A leucine on an exposed helix sits in the middle of this site, with a histidine, an arginine and acidic side chains nearby. It belongs to the target, a carrier domain-containing protein from Actinomycetes, and the binder is a nanobody. All structures and outcomes here are computed rather than measured, reflecting how a structure prediction judges the interface.

Target sequence: MSDTKTTLAQLISTVTDLPPEQITDERRFDELDNWTSHTALRLFTALEDRFAIRLDLKTYFQTPTVAALADLIATARPASLPRLR

Starting nanobody: QVQLQESGGGLVQAGGSLRLSCAASGFIDSIVIRGWYRQAPGKEREFVAAIDDYGGTVYADSVKGRFTISRDNAKNTVYLQMNSLKPEDTAVYYCAALSRPRGEYDLYWGQGTQVTVSS

In silico complex, binder last:
């Protein structure tokens, strides 16, 4: 859990250019500088790649806080399933 | 390198419909999300809709129920079906594609297509 949250904070920092220290568990995405639809989409692809998971795009966009996103990552399906759509 | 080409824009009366198309070419195997943004005069570019490789979709609240994003994998093309158009929908519409990282983390953009909705 802490390793996931550390990695998550670093990825959010990368797409937003914010220091990782600003990316706290209770932080809301709609309160972050540089949180836009395209930074959200960049993070989505980085998360799937880094954690080897699949995220539901609608659920991801509705996720309000860093802590909620960490929970979503922890319960996400593995990316080992083929992309068949 | 990914290249995106939009088509289908034009002038339409309020209440009307248009269908935008965006064909992708180049290194398309790395694309994981495709979508549409729009930019009205004097406003920032805003998100409209996106579709992922699994068929999952997301829409801006302002277009839900009126716009539908879809894809044709055989043609490497995504579509935006726009119904019940309003003058507020007037904008340049941009196709966007986000690739899996091989040093490319930004969206690829098309040149844009103008949609004008007259009252």
């Amino acid at each position: 859990m802490s390793d996931t949250k550390t990695t998550l904070a670093q990825l959010i920092s990368t797409v937003t250019d914010l220091p990782p220290e600003q990316i706290t568990d209770e932080r809301r995405f709609d309160e972050l500088d540089n949180w836009t639809s395209h930074t959200a989409l960049r993070l989505f692809t980085a998360l799937e790649d880094r954690f080897a998971i699949r995220l539901d795009l609608k659920t991801y966009f509705q996720t309000p806080t860093v802590a909620a996103l960490a929970d979503l990552i922890a319960t996400a399906r593995p990316a080992s399933l083929p992309r068949l759509r | 390198q990914v290249q995106l080409q939009e088509s289908g824009g034009g002038l339409v009366q309020a209440g009307g419909s248009l269908r935008l198309s965006c064909a992708a070419s180049g290194f398309i195997d790395s694309i994981v999300i495709r979508g549409w943004y729009r930019q009205a005069p004097g406003k920032e570019r805003e998100f409209v809709a996106a579709i992922d490789d699994y068929g999952g979709t997301v829409y801006a609240d302002s277009v839900k129920g009126r716009f539908t994003i879809s894809r044709d994998n055989a043609k490497n093309t995504v579509y935006l079906q726009m119904n019940s158009l309003k003058p507020e929908d007037t904008a340049v519409y941009y196709c966007a594609a986000l690739s899996r990282p091989r040093g490319e983390y930004d969206l690829y953009w098309g040149q844009g297509t103008q949609v004008t909705v007259s009252s």

Numbering runs sequentially along each chain, without an antibody scheme. At the start, binder Ile33, Tyr37 and Leu98 gather around target Leu41, while binder Asp53, Arg100 and Asp106 form salt bridges with target Arg83, Asp49 and Arg42, respectively. Each trial alters the best design so far, called the parent.

Is Y54W, in CDR2, a gain, a loss or a wash? A predicted wash, so the parent stays. Binder Tyr54 lies against target Arg54 and hydrogen-bonds to it. The tryptophan finds no lasting contact, and the nanobody docks differently, so the comparison says little about either ring.

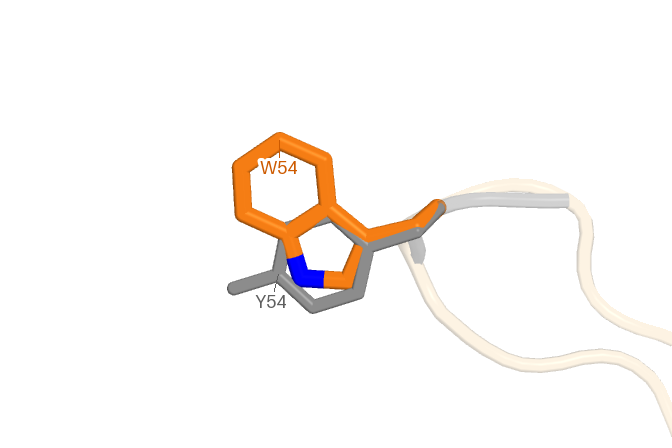
Y54W, with the old binder laid onto the new pose, shows the old side chain gray and the new orange, while target residues, otherwise blue, are too distant to draw. Each close-up shows one of several predicted models, with close polar atoms joined by dashes; the text goes by what most predictions agree on, which may be fewer bonds.

Y105E, in CDR3: keep or toss? Keep; predicted binding improves, and this becomes the parent. Neither side chain touches the target steadily, and binder Arg100 loses its salt bridge to target Asp49, so the contacts do not explain the gain.

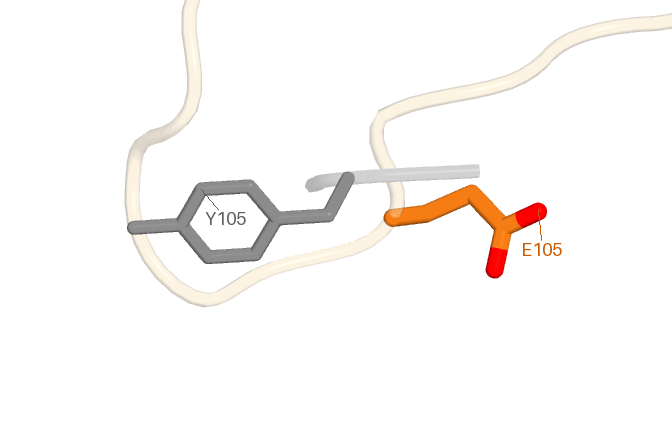
Y105E is shown with the old binder laid onto the new pose and no target residue in range.

Is the variant with Y54R in CDR2 and P101F in CDR3 better, worse or the same as the parent? Better, as modelled, and both swaps carry forward. Binder Arg54 forms a salt bridge with target Glu48, despite the like charge of target Arg54 beside it. Where the proline rests on target Thr45, Ala46 and Asp49, Phe101 reaches Thr14, Val15 and Arg42, with a backbone hydrogen bond to Thr45. Binder Arg102 also pairs with target Asp49. This trial cannot divide the credit between the swaps.

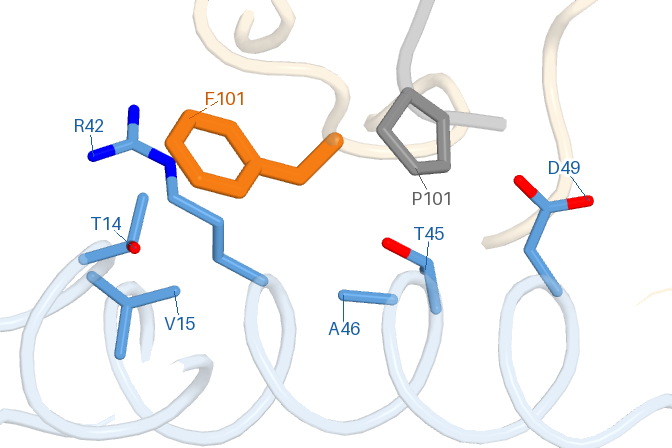
P101F is shown with target Thr14, Val15, Arg42, Thr45, Ala46 and Asp49.

Would you expect D53F, in CDR2, to loosen the binder's hold? Yes, the predicted hold loosens greatly. Neither residue has a steady target contact here, but binder Phe101 leaves target Thr14, Val15 and Arg42, which suggests indirect damage.

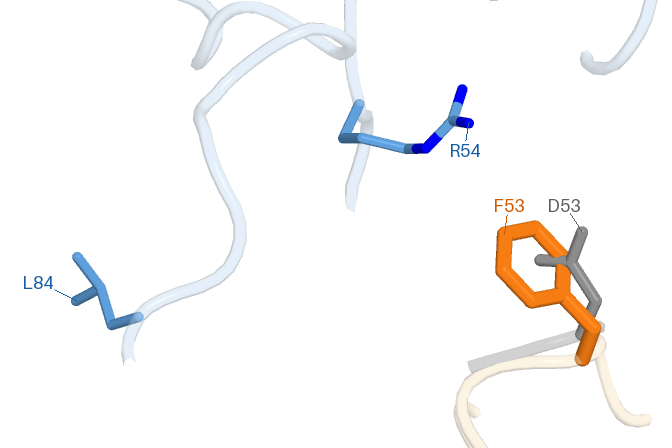
D53F is shown with target Arg54 and Leu84.

Does the D53N variant bind more tightly than the parent? No, it is predicted to bind less tightly. Asparagine makes no steady contact either, and binder Phe101 loses the same partners. Since asparagine is about the size of aspartate, the negative charge probably matters, with phenylalanine's bulk perhaps adding to the cost.

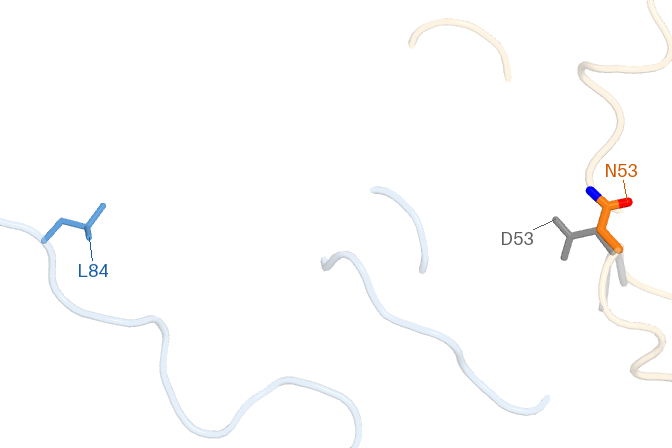
D53N is shown with target Leu84.

Is it correct that R100I, in CDR3, outperforms the parent? Correct; it does in the prediction, and becomes the parent. Both side chains lean on target Asp49, so the contacts offer no clear reason. Removing a positive charge near target Arg83 may help.

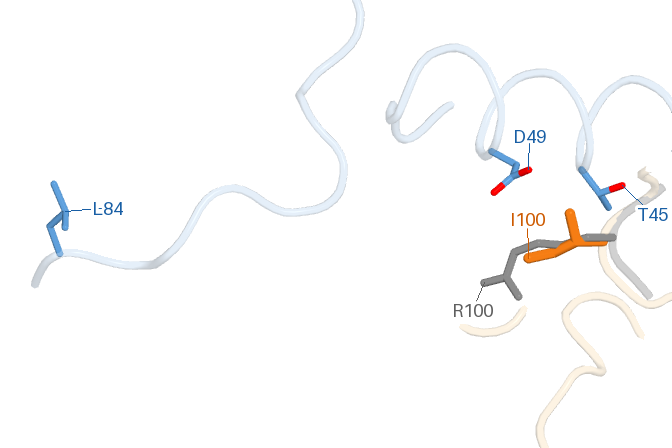
R100I is shown with target Thr45, Asp49 and Leu84.

A quick check on D52N, in CDR2: gain, loss or wash? A large predicted loss. Either residue only grazes target Phe44 and Leu57, yet binder Tyr37 loses its packing against target His38, and binder Phe101 slips off target Thr14 and Val15. The aspartate may support the loop's shape.

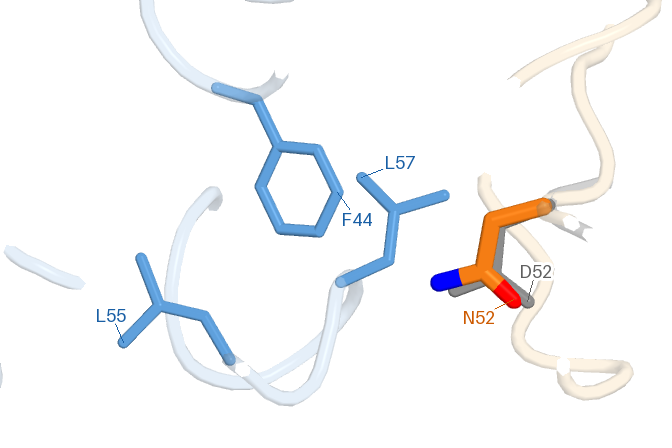
D52N is shown with target Phe44, Leu55 and Leu57.

D29F, in CDR1: keep or toss? Toss; computed binding worsens sharply. Unlike the aspartate, the phenylalanine engages the target, touching Leu84 and making a backbone hydrogen bond to Arg83. But binder Phe101 gives up target Thr14, Val15 and Arg42, apparently a poor exchange for contact with the target's tail.

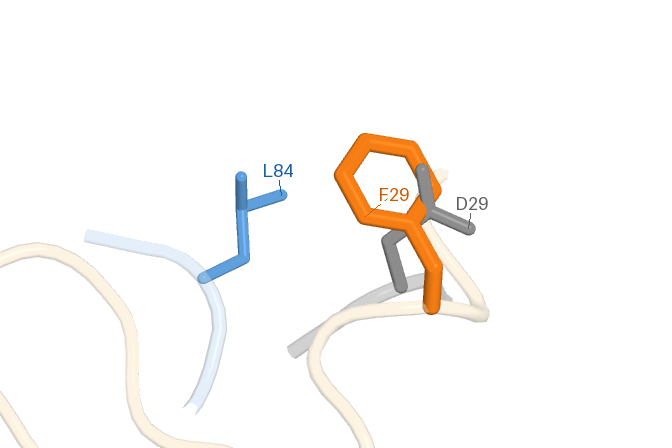
D29F is shown with target Leu84.

Is I100N better, worse or the same as the parent? Worse, by prediction. The swap trades isoleucine's packing against target Asp49 for a hydrogen bond to the backbone of target Thr45. A polar group must shed water to make such a bond, and this one may not repay the cost.

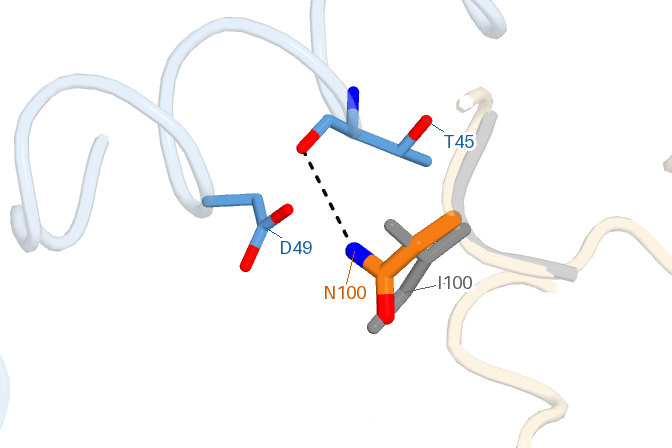
I100N is shown with target Thr45 and Asp49.

Would you expect L107D, in CDR3, to loosen the hold? No, it tightens the modelled hold and carries forward. The aspartate keeps leucine's contact with target His38, adds a hydrogen bond to it, and forms a salt bridge with target Arg42. An acid seems to suit this polar, positive corner, even though binder Tyr37 loses its hydrogen bond to target Ser37.

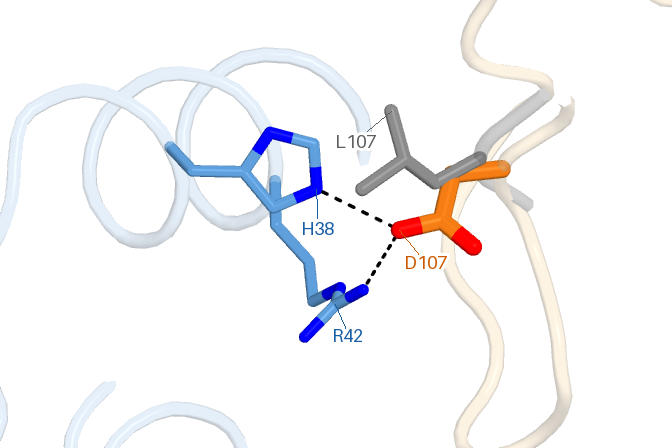
L107D is shown with target His38 and Arg42.

Does I33W, in CDR1, make for tighter binding than the parent's? No, predicted binding is far weaker. Isoleucine fits against target Leu41 and Phe44, whereas tryptophan meets His38 and Leu41. Binder Leu98 loses those same partners, as though crowded out by the large ring.

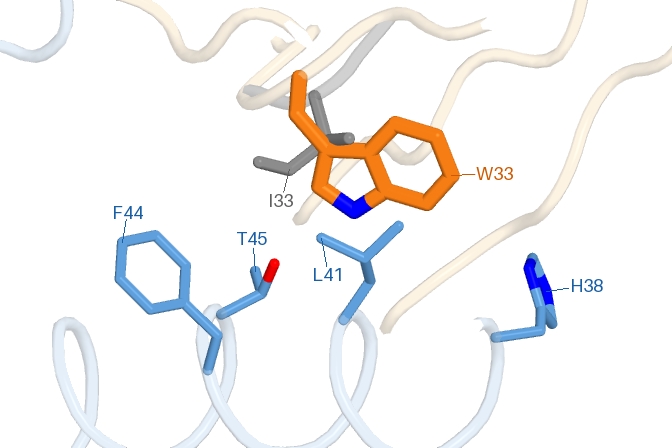
I33W is shown with target His38, Leu41, Phe44 and Thr45.

Is it correct that F101P, which restores the starting proline, outperforms the parent? Incorrect; it is predicted to underperform. Proline touches target Thr45 and Ala46 but falls short of Thr14, Val15 and Arg42. This single swap shows that Phe101 helps in its own right, probably by covering that nonpolar surface.

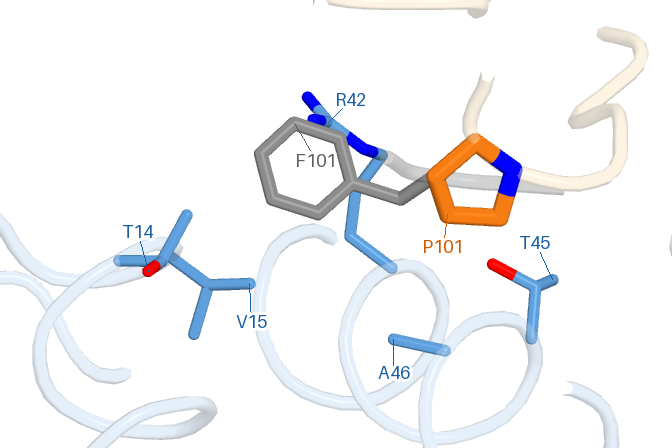
F101P is shown with target Thr14, Val15, Arg42, Thr45 and Ala46.

Is A50M, in CDR2, a gain, a loss or a wash? A large computed loss. Both residues touch target Leu41, but with methionine, binder Phe101 comes away from target Thr14, Val15 and Arg42. A longer side chain at the center may wedge the surfaces out of alignment.

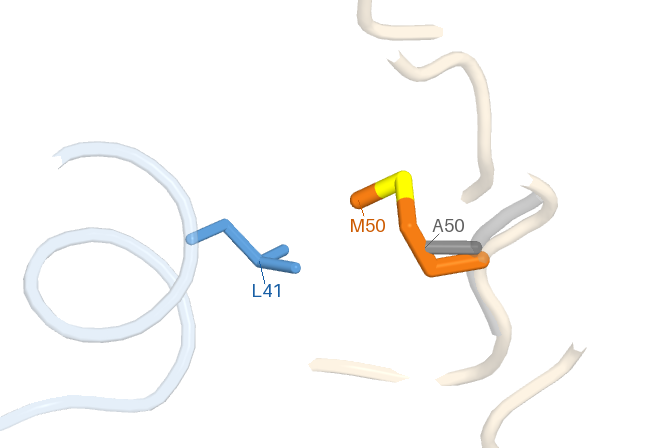
A50M is shown with target Leu41.

I31D, in CDR1: keep or toss? Toss; predicted binding is far worse. Neither residue holds a steady target contact, yet the nanobody takes a different pose. The contacts leave the cause open, though isoleucine may help organize the loop.

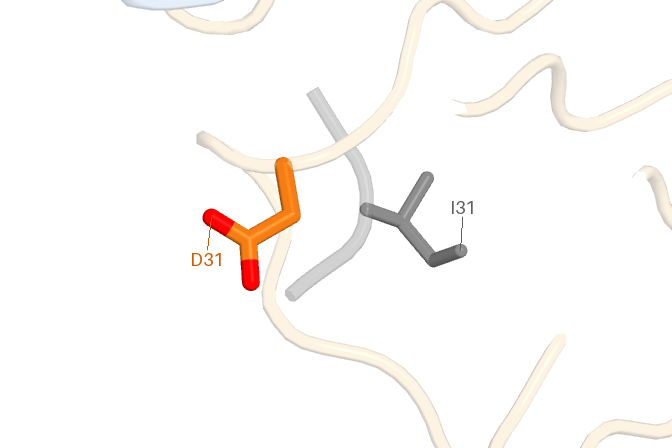
I31D is shown with the old binder laid onto the new pose and no target residue in range.

Is T57Y, in CDR2, better, worse or the same as the parent? Worse, as computed. Like threonine, tyrosine merely brushes target Leu57 and Lys58. Binder Glu105 gains a salt bridge with target Arg42, which apparently cannot make up for binder Phe101 leaving target Thr14, Val15 and Arg42.

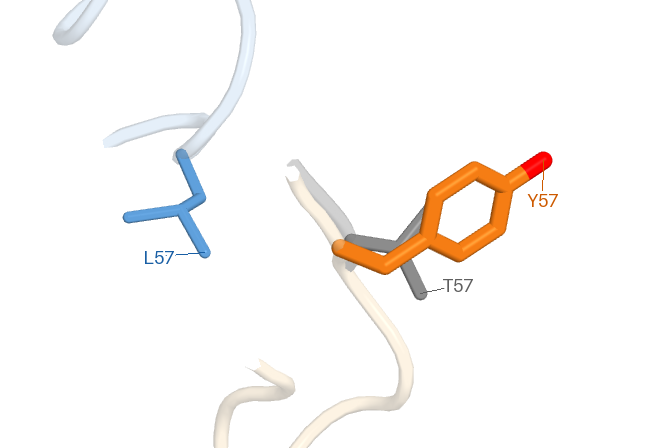
T57Y is shown with target Leu57.

Would you expect D53K and I100W together to loosen the hold? Yes, the predicted hold is much looser. Lysine forfeits the salt bridge that Asp53 makes with target Arg83 in this parent. Trp100 spreads over target Thr45, Ala46 and Asp49 and hydrogen-bonds to Asp49, which loses its salt bridge with binder Arg102. Neither swap can be blamed alone, though the earlier swaps of Asp53 make lysine a suspect.

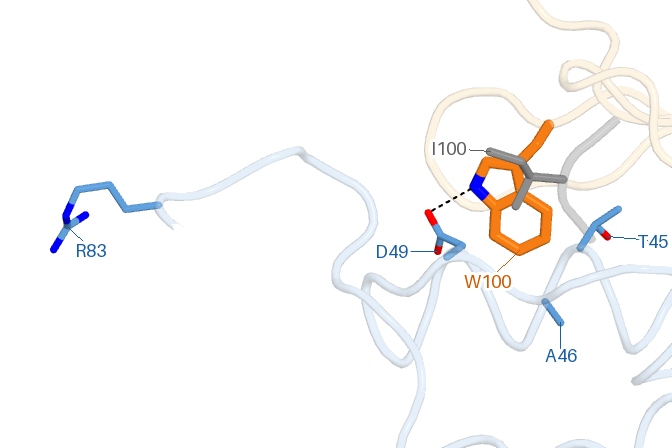
I100W is shown with target Thr45, Ala46, Asp49 and Arg83.

Does the R54P variant bind more tightly than the parent? No, less tightly in the prediction. The binder's arginine pairs with target Glu48, rests against target Arg54 and hydrogen-bonds to the backbone of target Leu55. Proline only skims target Arg54, and its lack of a charge or hydrogen-bond donor plausibly explains the loss.

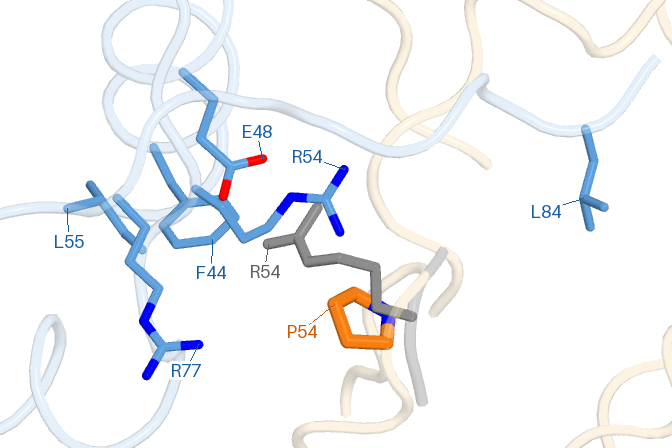
R54P is shown with target residues including Phe44, Glu48, Arg54 and Leu55.

Is it correct that S30D, in CDR1, outperforms the parent? Incorrect; predicted binding is about on par, and the parent stays. Serine lies just within reach of target Arg85, and aspartate of Leu84 and Arg85. No salt bridge forms, so a nearby opposite charge seems to offer little at this edge.

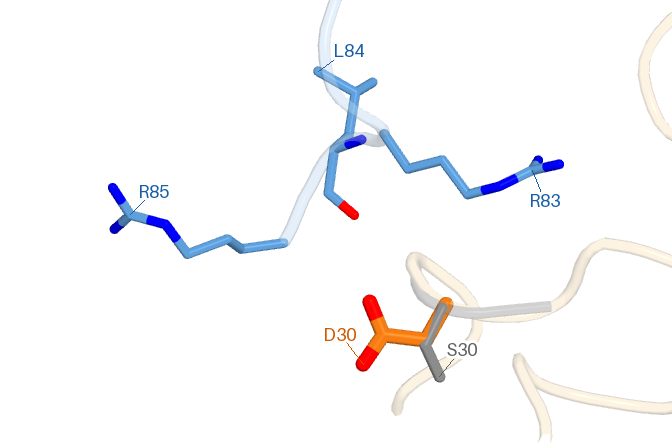
S30D is shown with target Arg83, Leu84 and Arg85.

Which design comes out best? The one carrying Y54R, R100I, P101F, Y105E and L107D. It is predicted to bind far better than the start, with a confidently modelled interface.

Final sequence: QVQLQESGGGLVQAGGSLRLSCAASGFIDSIVIRGWYRQAPGKEREFVAAIDDRGGTVYADSVKGRFTISRDNAKNTVYLQMNSLKPEDTAVYYCAALSIFRGEEDDYWGQGTQVTVSS

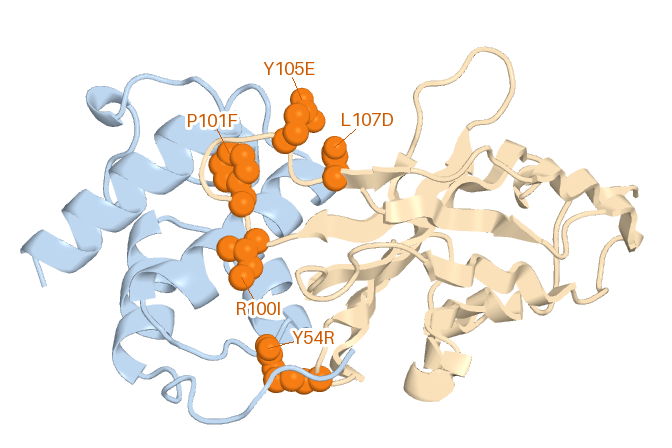
The final complex shows the target in pale blue and the binder in pale orange, with side chains that differ from the start as orange spheres.

What does this target want from a binder? The predictions favor a close-fitting nonpolar center, with binder Ile33, Phe47, Ala50 and Leu98 around target Leu41, and binder Val58 against target Leu57 and Phe61. In CDR3 they favor a phenylalanine ring at 101 that reaches target Thr14 and Val15, and isoleucine over arginine or asparagine at 100.

Around that center they favor complementary charges: acids at binder 106 and 107 for target Arg42, with 107 also bonding to His38, an acid at 53 for target Arg83, and arginines at 54 and 102 for target Glu48 and Asp49.

They disfavor extra bulk at binder 33, 50 and 57, and the swaps tried at binder Asp29, Ile31 and Asp52, although those residues have little or no target contact. Many losing swaps pull Phe101 off its patch from a distance, so a new contact is best weighed against what it displaces elsewhere.